Biochemist: An arginine with aspartates for neighbours marks this site on RuvC, the crossover junction endodeoxyribonuclease from Chromatiales. The binder is an antibody Fv, numbered sequentially along each chain.

Target: MRVLGIDPGSRVTGYGIVEMEANQTHRIASGVVNDEIGAVVREFQPDRMAVEQVFVSRNFDSAIKLSHARAAAICAGVTASLDIDEYTPRQIKQAIVGSGAADKSQVQHMVRILTGYKDPMLEDESDALAVALCHCHTSQTLHHLPHATGFRAGRHR

Starting design: VH: QVQLVESGGGVVQPGRSLRLSCAASGFTVSDNVMHWVRQAPGKGLEWVAVMKAGEGRTDYVDSVKGRFTISRDNSKNTLYLQMNRLRAEDTAVYYCARAEPTITSGELRIRYNGMDVWGQGTTVTVSS VL: DIQMTQSPSSLSASVGDRVTITCRASQGIDNDLGWYQQKPGKAPKRLIYAADKLDSGVPSRFSGSGSGTEFTLTISSVQPEDFVTYYCLQYFTRPYTFGGGTKVEIK

Folding the sequences together gives this model.
Amino acid sequence: MRVLGIDPGSRVTGYGIVEMEANQTHRIASGVVNDEIGAVVREFQPDRMAVEQVFVSRNFDSAIKLSHARAAAICAGVTASLDIDEYTPRQIKQAIVGSGAADKSQVQHMVRILTGYKDPMLEDESDALAVALCHCHTSQTLHHLPHATGFRAGRHR
Amino acid sequence: QVQLVESGGGVVQPGRSLRLSCAASGFTVSDNVMHWVRQAPGKGLEWVAVMKAGEGRTDYVDSVKGRFTISRDNSKNTLYLQMNRLRAEDTAVYYCARAEPTITSGELRIRYNGMDVWGQGTTVTVSS
Amino acid sequence: DIQMTQSPSSLSASVGDRVTITCRASQGIDNDLGWYQQKPGKAPKRLIYAADKLDSGVPSRFSGSGSGTEFTLTISSVQPEDFVTYYCLQYFTRPYTFGGGTKVEIK
Repeated sequence: MRVLGIDPGSRVTGYGIVEMEANQTHRIASGVVNDEIGAVVREFQPDRMAVEQVFVSRNFDSAIKLSHARAAAICAGVTASLDIDEYTPRQIKQAIVGSGAADKSQVQHMVRILTGYKDPMLEDESDALAVALCHCHTSQTLHHLPHATGFRAGRHR
Repeated sequence: QVQLVESGGGVVQPGRSLRLSCAASGFTVSDNVMHWVRQAPGKGLEWVAVMKAGEGRTDYVDSVKGRFTISRDNSKNTLYLQMNRLRAEDTAVYYCARAEPTITSGELRIRYNGMDVWGQGTTVTVSS
Repeated sequence: DIQMTQSPSSLSASVGDRVTITCRASQGIDNDLGWYQQKPGKAPKRLIYAADKLDSGVPSRFSGSGSGTEFTLTISSVQPEDFVTYYCLQYFTRPYTFGGGTKVEIK
């Protein structure tokens, strides 16, 4: 199963592609693009798209650009008939580190471990890979409880 | 009214080729995820192939890879299954099917949930 | 590949009985499971999608439950038209795979 993770940004959008086989994950590709997620989908042929939920900026121009970046990514996924999920930052941190309160450096460290990728990465790349890894973990192990806070404490079931 | 009608089945000898057609009405084939599913006599259902919307990514069950090709003709709104080097174990009723997406209310989740519309099937018999 | 173990392969029931059919996946498939009914000589018909969502026009006596690896189709009160074959389908990852089927027979 190949998952494309998307970290929408007002200036650039991060993408990360993870292959999951036999419950092990590895990086296929990652990078940043302006609005060219359609080209990423055509090149890497993912099965699924996972998108980080974005918050509305108080800056009107940044809010519009962020909304356009998110919409462009989702449209590319719909055009290619991908299954699409959205995850909050807390869900991603919980899935990757085991704590919804994890900081960025803890997430980046775990992304390197879970993908086995040791080369330098941009923050936007690492964040996008984390979104993809979150989907891999959530779809394999999580059992949802009605009215729960998204995940059970400790990310284990 | 959404409908799928298969045709092109028949009796053929092993090693020969056959092309199945699936005519769609009430929706556009190129905008949808399309499948082929087969059922051998007295046996269960087996997924065979998928073609996705847009540029038409394809995938196949291992037993038919390299022998079968799923394709479409958008001008005729028709899906095809080209079956080459047919074997006795390819004997089955072949169904064409569509997968319709759903969107979960209150969260962004888009899913292509199996196969919601099916044709009536066309029979392929591979025997000497 | 994900193996779907469907049980039982057949069962006998009387009109009005509660019937339960189970599918087990060889790995987690989230809720990407459908249930299909097939009458003799007919194409399959989807009953349930997303493990527990009833398809339009399907009688409310049908229900689905489960997530992850274990899933159940329940018919609360079997009717004469329900004595047919049922299949589960996982659509979590390709190749998509059906269970072996369950034939529900009249006692």

Structural biologist: Every structure and binding change we discuss is a computational prediction, not an observation.

Biochemist: Describe the change in predicted affinity from heavy Arg111Val.

Structural biologist: Predicted affinity falls sharply. The arginine rests against target Asp83 and forms a salt bridge with Asp85, despite the target's Arg48 nearby. The variant cannot be placed reliably, but a short, neutral valine presumably forfeits that charge pairing.

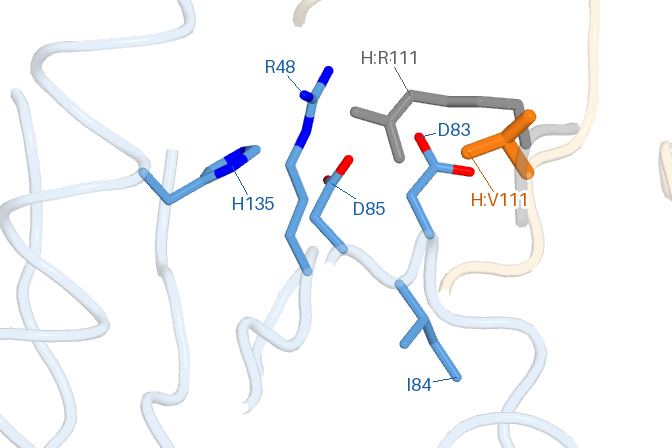
Heavy Arg111Val overlaid on the earlier pose, with the old side chain gray, the new one orange, and target Arg48, Asp83 and Asp85 blue. Here and below, any dashes link polar atoms that lie close in one sampled model; the text goes by what most predictions agree on, which may be fewer bonds.

Biochemist: Could heavy Glu55Gln + heavy Leu108Thr + heavy Arg109Tyr give a tighter hold?

Structural biologist: No, the modelled hold is looser. Heavy Gln55 still touches target Arg42, and heavy Thr108 gains a hydrogen bond to target Arg70 but leaves Ile84. Heavy Tyr109 hydrogen-bonds to target Arg157, giving up the Asp85 salt bridge. The new bonds may not repay those losses.

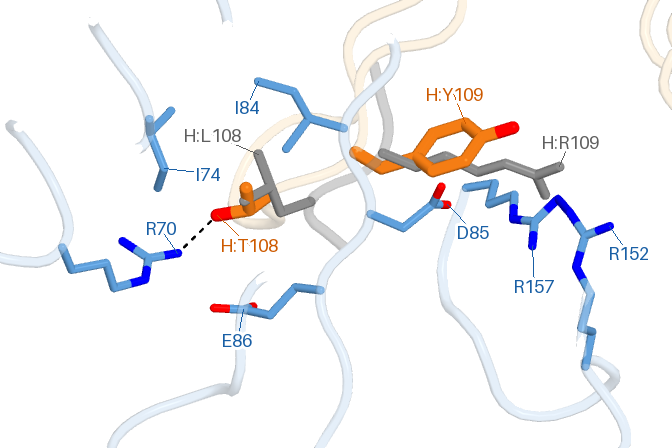
Heavy Leu108Thr and Arg109Tyr with target Arg70, Ile84, Asp85 and Arg157.

Biochemist: Is binding enhanced or diminished with heavy Lys52Gln + heavy Ile110Leu + light Thr93Val?

Structural biologist: Greatly diminished, in the prediction. Beforehand, heavy Lys52 hydrogen-bonds to the backbone of target Ser81, heavy Ile110 lies against target Ile84 with their backbones paired, and light Thr93 grazes target Met1. No trustworthy pose emerges, so the cause stays open.

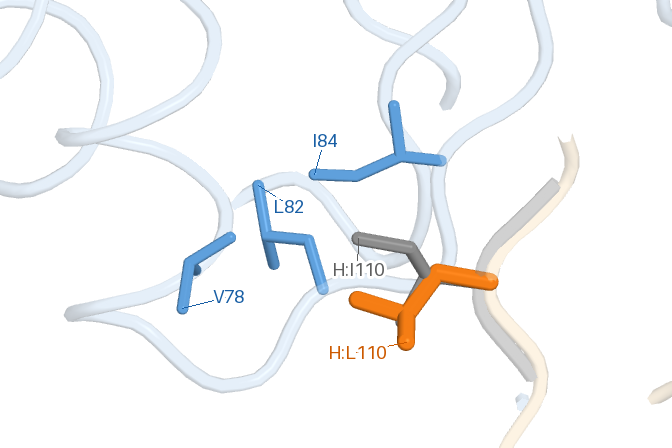
Heavy Ile110Leu with target Val78, Leu82 and Ile84.

Biochemist: By your best estimate, does heavy Gly54Lys strengthen, weaken or preserve binding?

Structural biologist: Preserves it, by this estimate. Lysine settles against target Thr79, which glycine only brushes, while light Phe92 loses touch with target Gln140. The mutation is not carried forward from this round.

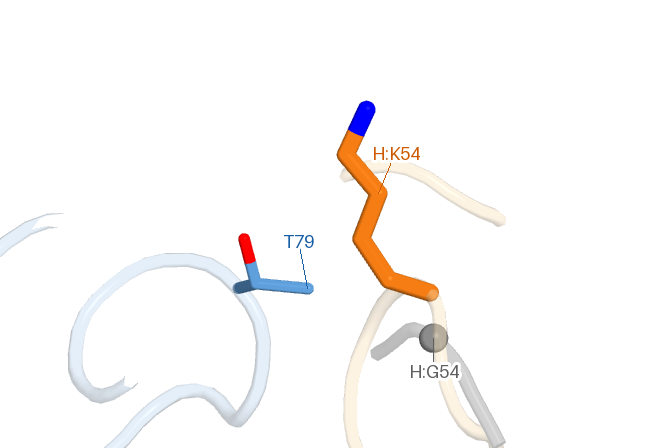
Heavy Gly54Lys with target Thr79.

Biochemist: Give me a call on light Thr93Tyr: keep, cut, or indifferent?

Structural biologist: Indifferent; predicted binding is flat. The ring reaches target Met1 and Asp47, where threonine hardly meets Met1, but the extra contact brings no evident benefit. The starting design remains the running best.

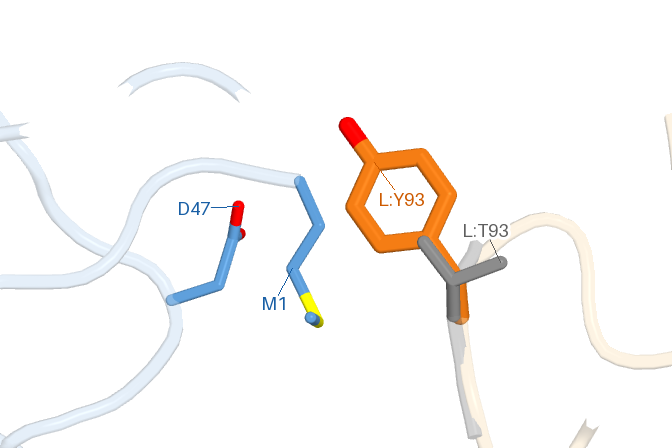
Light Thr93Tyr with target Met1 and Asp47.

Biochemist: How does predicted affinity change with heavy Thr104Ser + light Asp30Ser + light Asp32Glu?

Structural biologist: Predicted affinity rises, and all three enter the running best. Heavy 104 has no stable contact either way, light Ser30 still meets target Ser139, and light Glu32 retains the salt bridge to target Arg48. The longer acid also approaches target Asp83, a like charge, and heavy Leu108 slips off target Ile84. These contacts do not explain the gain.

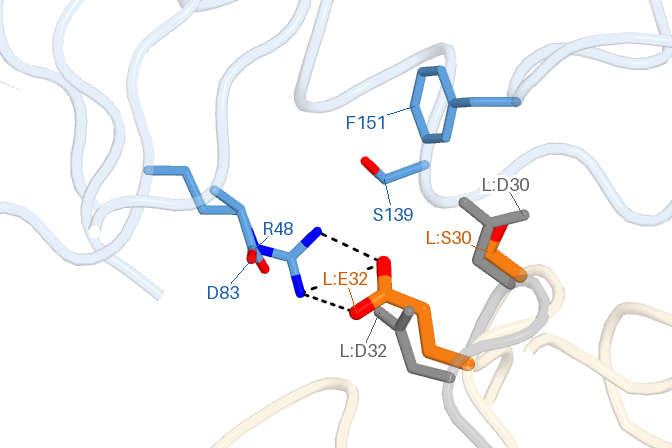
Light Asp30Ser and Asp32Glu with target Arg48, Asp83 and Ser139.

Biochemist: Could heavy Glu107Pro tighten the hold?

Structural biologist: Yes, the computed hold is tighter, and proline joins the running best. Glutamate only skims target Thr88 and Gln91, whereas proline sits against target Glu86. It may help by stiffening the CDR-H3 loop, or by removing negative charge beside an acidic strand.

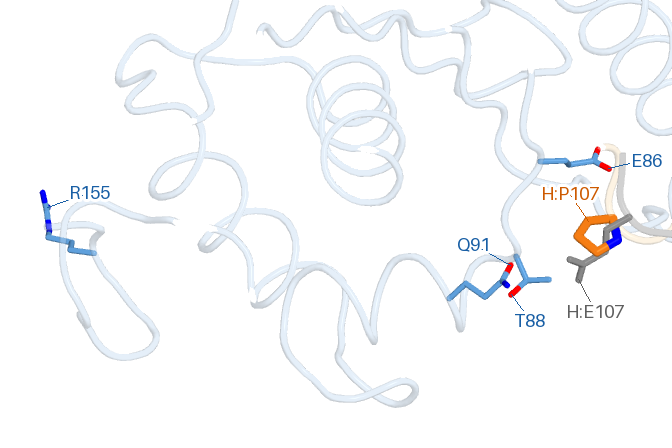
Heavy Glu107Pro with target Glu86, Thr88 and Gln91.

Biochemist: Is binding enhanced or diminished with heavy Ile110Arg + light Glu32Asp + light Phe92Ile?

Structural biologist: Predicted binding is greatly diminished. Heavy Arg110 keeps the backbone bond to target Ile84 but brings charge among the target's hydrophobic Val78 and Ile84. Light Asp32 still pairs with target Arg48. Light Phe92 spans target Met1, Met20, Arg48 and Ser139, while isoleucine reaches only Met1. Either the added charge or the missing ring could be costly.

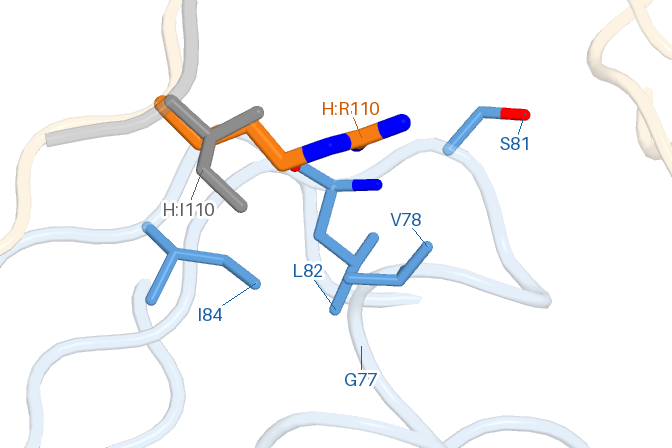
Heavy Ile110Arg with target Val78, Leu82 and Ile84.

Biochemist: Would you estimate that heavy Tyr112Arg strengthens, weakens or preserves binding?

Structural biologist: Weakens, by this estimate. Tyrosine lies across target Ser81 and Leu82. Arginine hydrogen-bonds to their backbones and adds a salt bridge to target Asp83, but loses the Leu82 packing. Heavy Lys52, Glu55 and Arg57 each lose a contact too, suggesting that the ring helps seat CDR-H2.

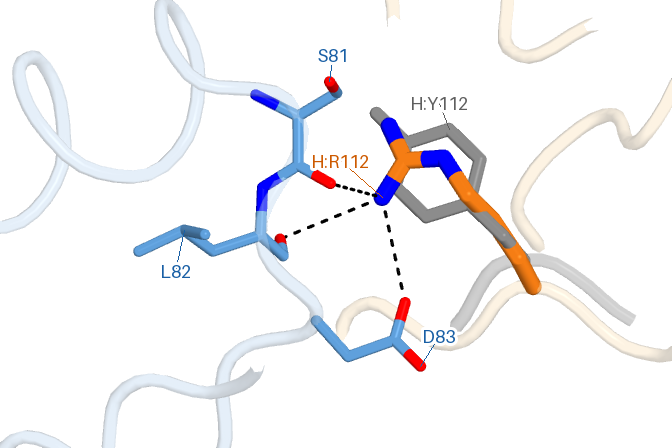
Heavy Tyr112Arg with target Ser81, Leu82 and Asp83.

Biochemist: Your call on heavy Leu108Arg + heavy Ile110Arg + heavy Arg111Lys: keep, cut, or indifferent?

Structural biologist: Cut; predicted binding worsens. Heavy 108 abandons target Ile74 and its backbone bond with Glu86 for a salt bridge to Asp85. Heavy Lys111 pairs with target Asp83 instead of Asp85, and heavy Arg110 adds contact with target Val78. The loop's backbone bonds rearrange, perhaps because arginines suit this hydrophobic patch poorly.

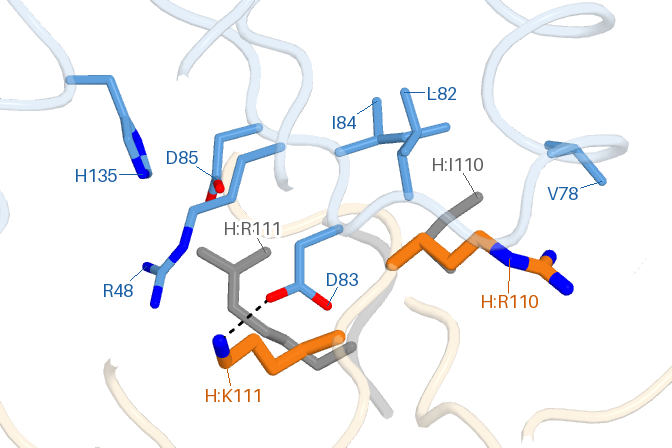
Heavy Ile110Arg and Arg111Lys with target Val78, Asp83, Ile84 and Asp85.

Biochemist: Describe the predicted effect of heavy Ala53Gly + light Glu32Tyr + light Thr93Ser.

Structural biologist: Predicted affinity holds steady, so the running best stands. Heavy Gly53 keeps its backbone bond to target Ser81, and light Ser93 has no lasting contact. Light Tyr32 replaces the salt bridge to target Arg48 with packing and a hydrogen bond, so a charge there may be dispensable.

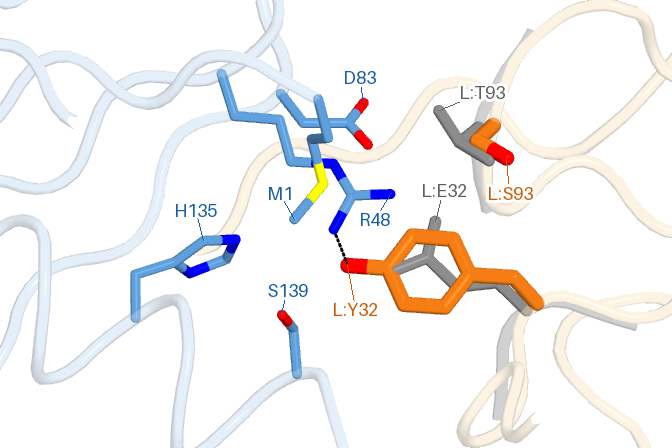
Light Glu32Tyr and Thr93Ser with target Met1, Arg48 and Asp83.

Biochemist: Could heavy Tyr112Asp + light Ile29Leu + light Thr93Val give a tighter hold?

Structural biologist: No, a much looser hold is predicted. Heavy Asp112 loses the ring's contacts with target Ser81 and Leu82 and sets a negative charge beside target Asp83. Light Leu29 stays peripheral and light Val93 leans on target Met1. The aspartate is the likeliest cause, though it is not tested alone.

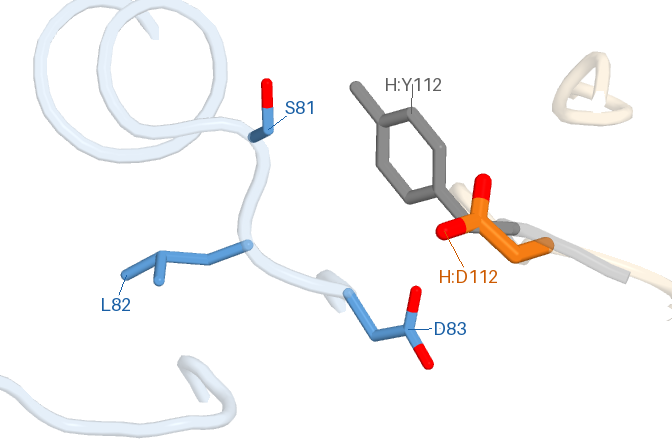
Heavy Tyr112Asp with target Ser81, Leu82 and Asp83.

Biochemist: Is binding enhanced or diminished with heavy Arg109Lys + heavy Ile110Asn + light Arg94Leu?

Structural biologist: Severely diminished, as modelled, with no dependable pose. Heavy Arg109 makes only glancing contact in the running best. Polar asparagine at heavy 110 probably suits target Ile84 poorly, and leucine at light 94 cannot keep the salt bridge to target Asp47.

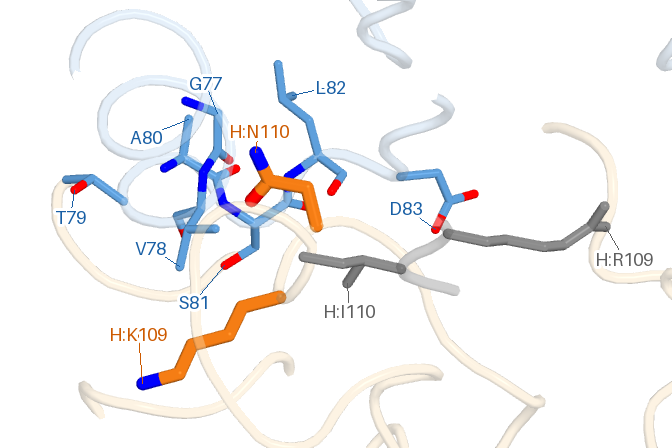
Heavy Ile110Asn and Arg109Lys overlaid on the earlier pose, with target Val78, Leu82 and Asp83.

Biochemist: What is your estimate for heavy Arg109Trp + heavy Arg111His + light Arg94Leu: stronger, weaker or preserved?

Structural biologist: Far weaker, by this estimate, and again the placement is uncertain. Heavy 109 gains bulk, while heavy 111 and light 94 lose the arginines that pair with target Asp85 and Asp47. Neither a mostly neutral histidine nor a leucine is likely to replace them.

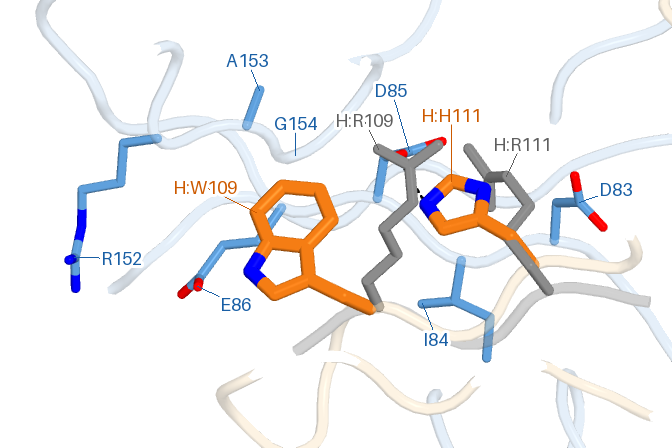
Heavy Arg111His and Arg109Trp with target Asp83, Asp85 and Glu86.

Biochemist: Give me a call on heavy Ala53Gly + heavy Gly54Lys + light Asn31Asp: keep, cut, or indifferent?

Structural biologist: Keep; predicted binding improves, making this the running best. Heavy Lys54 rests on target Thr79 and adds a backbone hydrogen bond to it. Heavy Gly53 keeps its bond to target Ser81, though heavy Lys52 loses its own, and light Asp31 just reaches target Leu142. The lysine alone is neutral in the starting design, so the adjacent glycine may let the backbone adjust, but no mutation can claim sole credit.

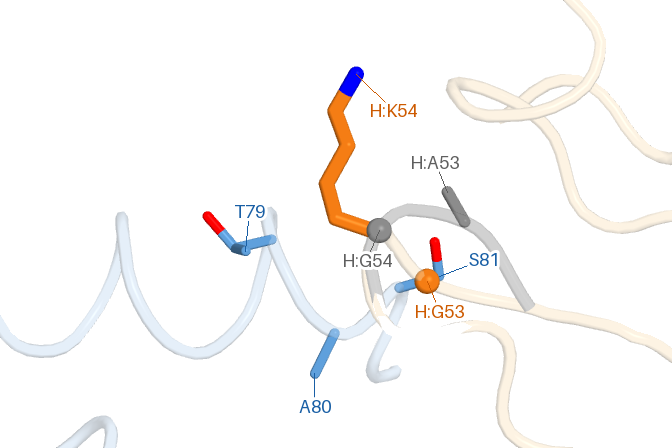
Heavy Ala53Gly and Gly54Lys with target Thr79, Ala80 and Ser81.

Biochemist: How does predicted affinity change with heavy Lys52Gln + heavy Tyr112Lys + light Glu32Gln?

Structural biologist: Predicted affinity falls. Heavy Gln52 hydrogen-bonds to the backbones of target Ala80 and Ser81. Heavy Lys112 trades ring packing for a hydrogen bond to target Ser81 and a salt bridge to Asp83, while light Gln32 exchanges its salt bridge for hydrogen bonds to target Arg48 and Asp83. The pose shifts, and the polar gains apparently fail to compensate.

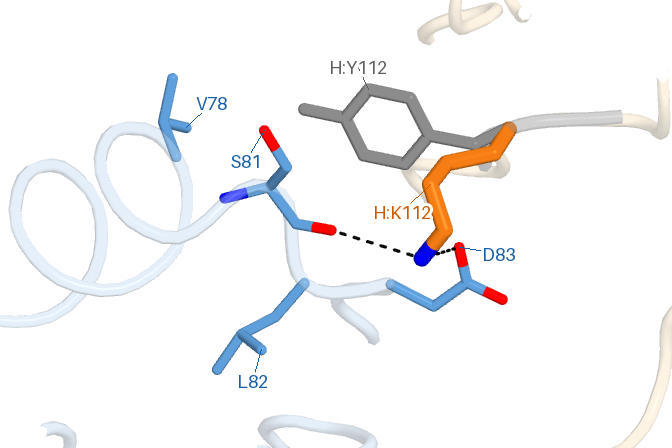
Heavy Tyr112Lys with target Ser81, Leu82 and Asp83.

Biochemist: Which design is best overall?

Structural biologist: The one carrying heavy Ala53Gly + Gly54Lys + Thr104Ser + Glu107Pro and light Asp30Ser + Asn31Asp + Asp32Glu. It is predicted to bind far better than the start, with a confidently modelled interface.

Final design: VH: QVQLVESGGGVVQPGRSLRLSCAASGFTVSDNVMHWVRQAPGKGLEWVAVMKGKEGRTDYVDSVKGRFTISRDNSKNTLYLQMNRLRAEDTAVYYCARAEPTISSGPLRIRYNGMDVWGQGTTVTVSS VL: DIQMTQSPSSLSASVGDRVTITCRASQGISDELGWYQQKPGKAPKRLIYAADKLDSGVPSRFSGSGSGTEFTLTISSVQPEDFVTYYCLQYFTRPYTFGGGTKVEIK

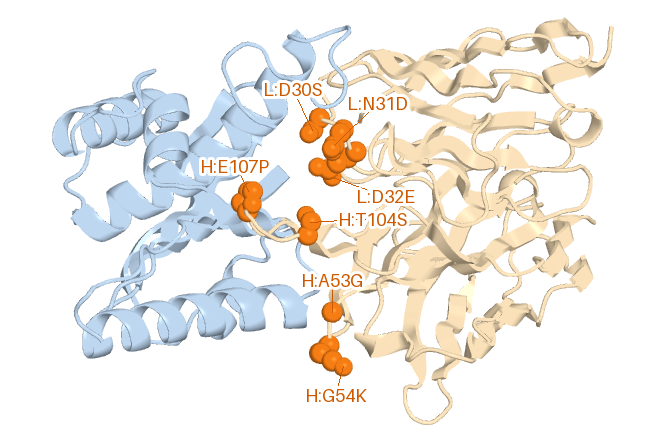
The final complex, target pale blue and binder pale orange, with side chains that differ from the start as orange spheres.

Biochemist: What does this target want from a binder?

Structural biologist: The predictions favor a CDR-H3 that pairs its backbone with target Ile84 and Glu86, with proline at heavy 107, arginine at heavy 111 for target Asp85, and tyrosine at heavy 112 over target Ser81 and Leu82. Single mutations support those three choices. Combined mutations suggest keeping hydrophobic heavy Leu108 and Ile110, aromatic light Phe92, and positive light Arg94 facing target Asp47.

CDR-H2 contributes backbone bonds from heavy Gly53 and Lys54, plus salt bridges from heavy Glu55 and Arg57 to target Arg42 and Asp47. Light 32 seems to accept an acid or tyrosine against target Arg48, and light 93 appears tolerant. The predictions disfavor charge at heavy 110 or 112, removing the arginines at heavy 111 and light 94, and giving up established packing for extra polar bonds.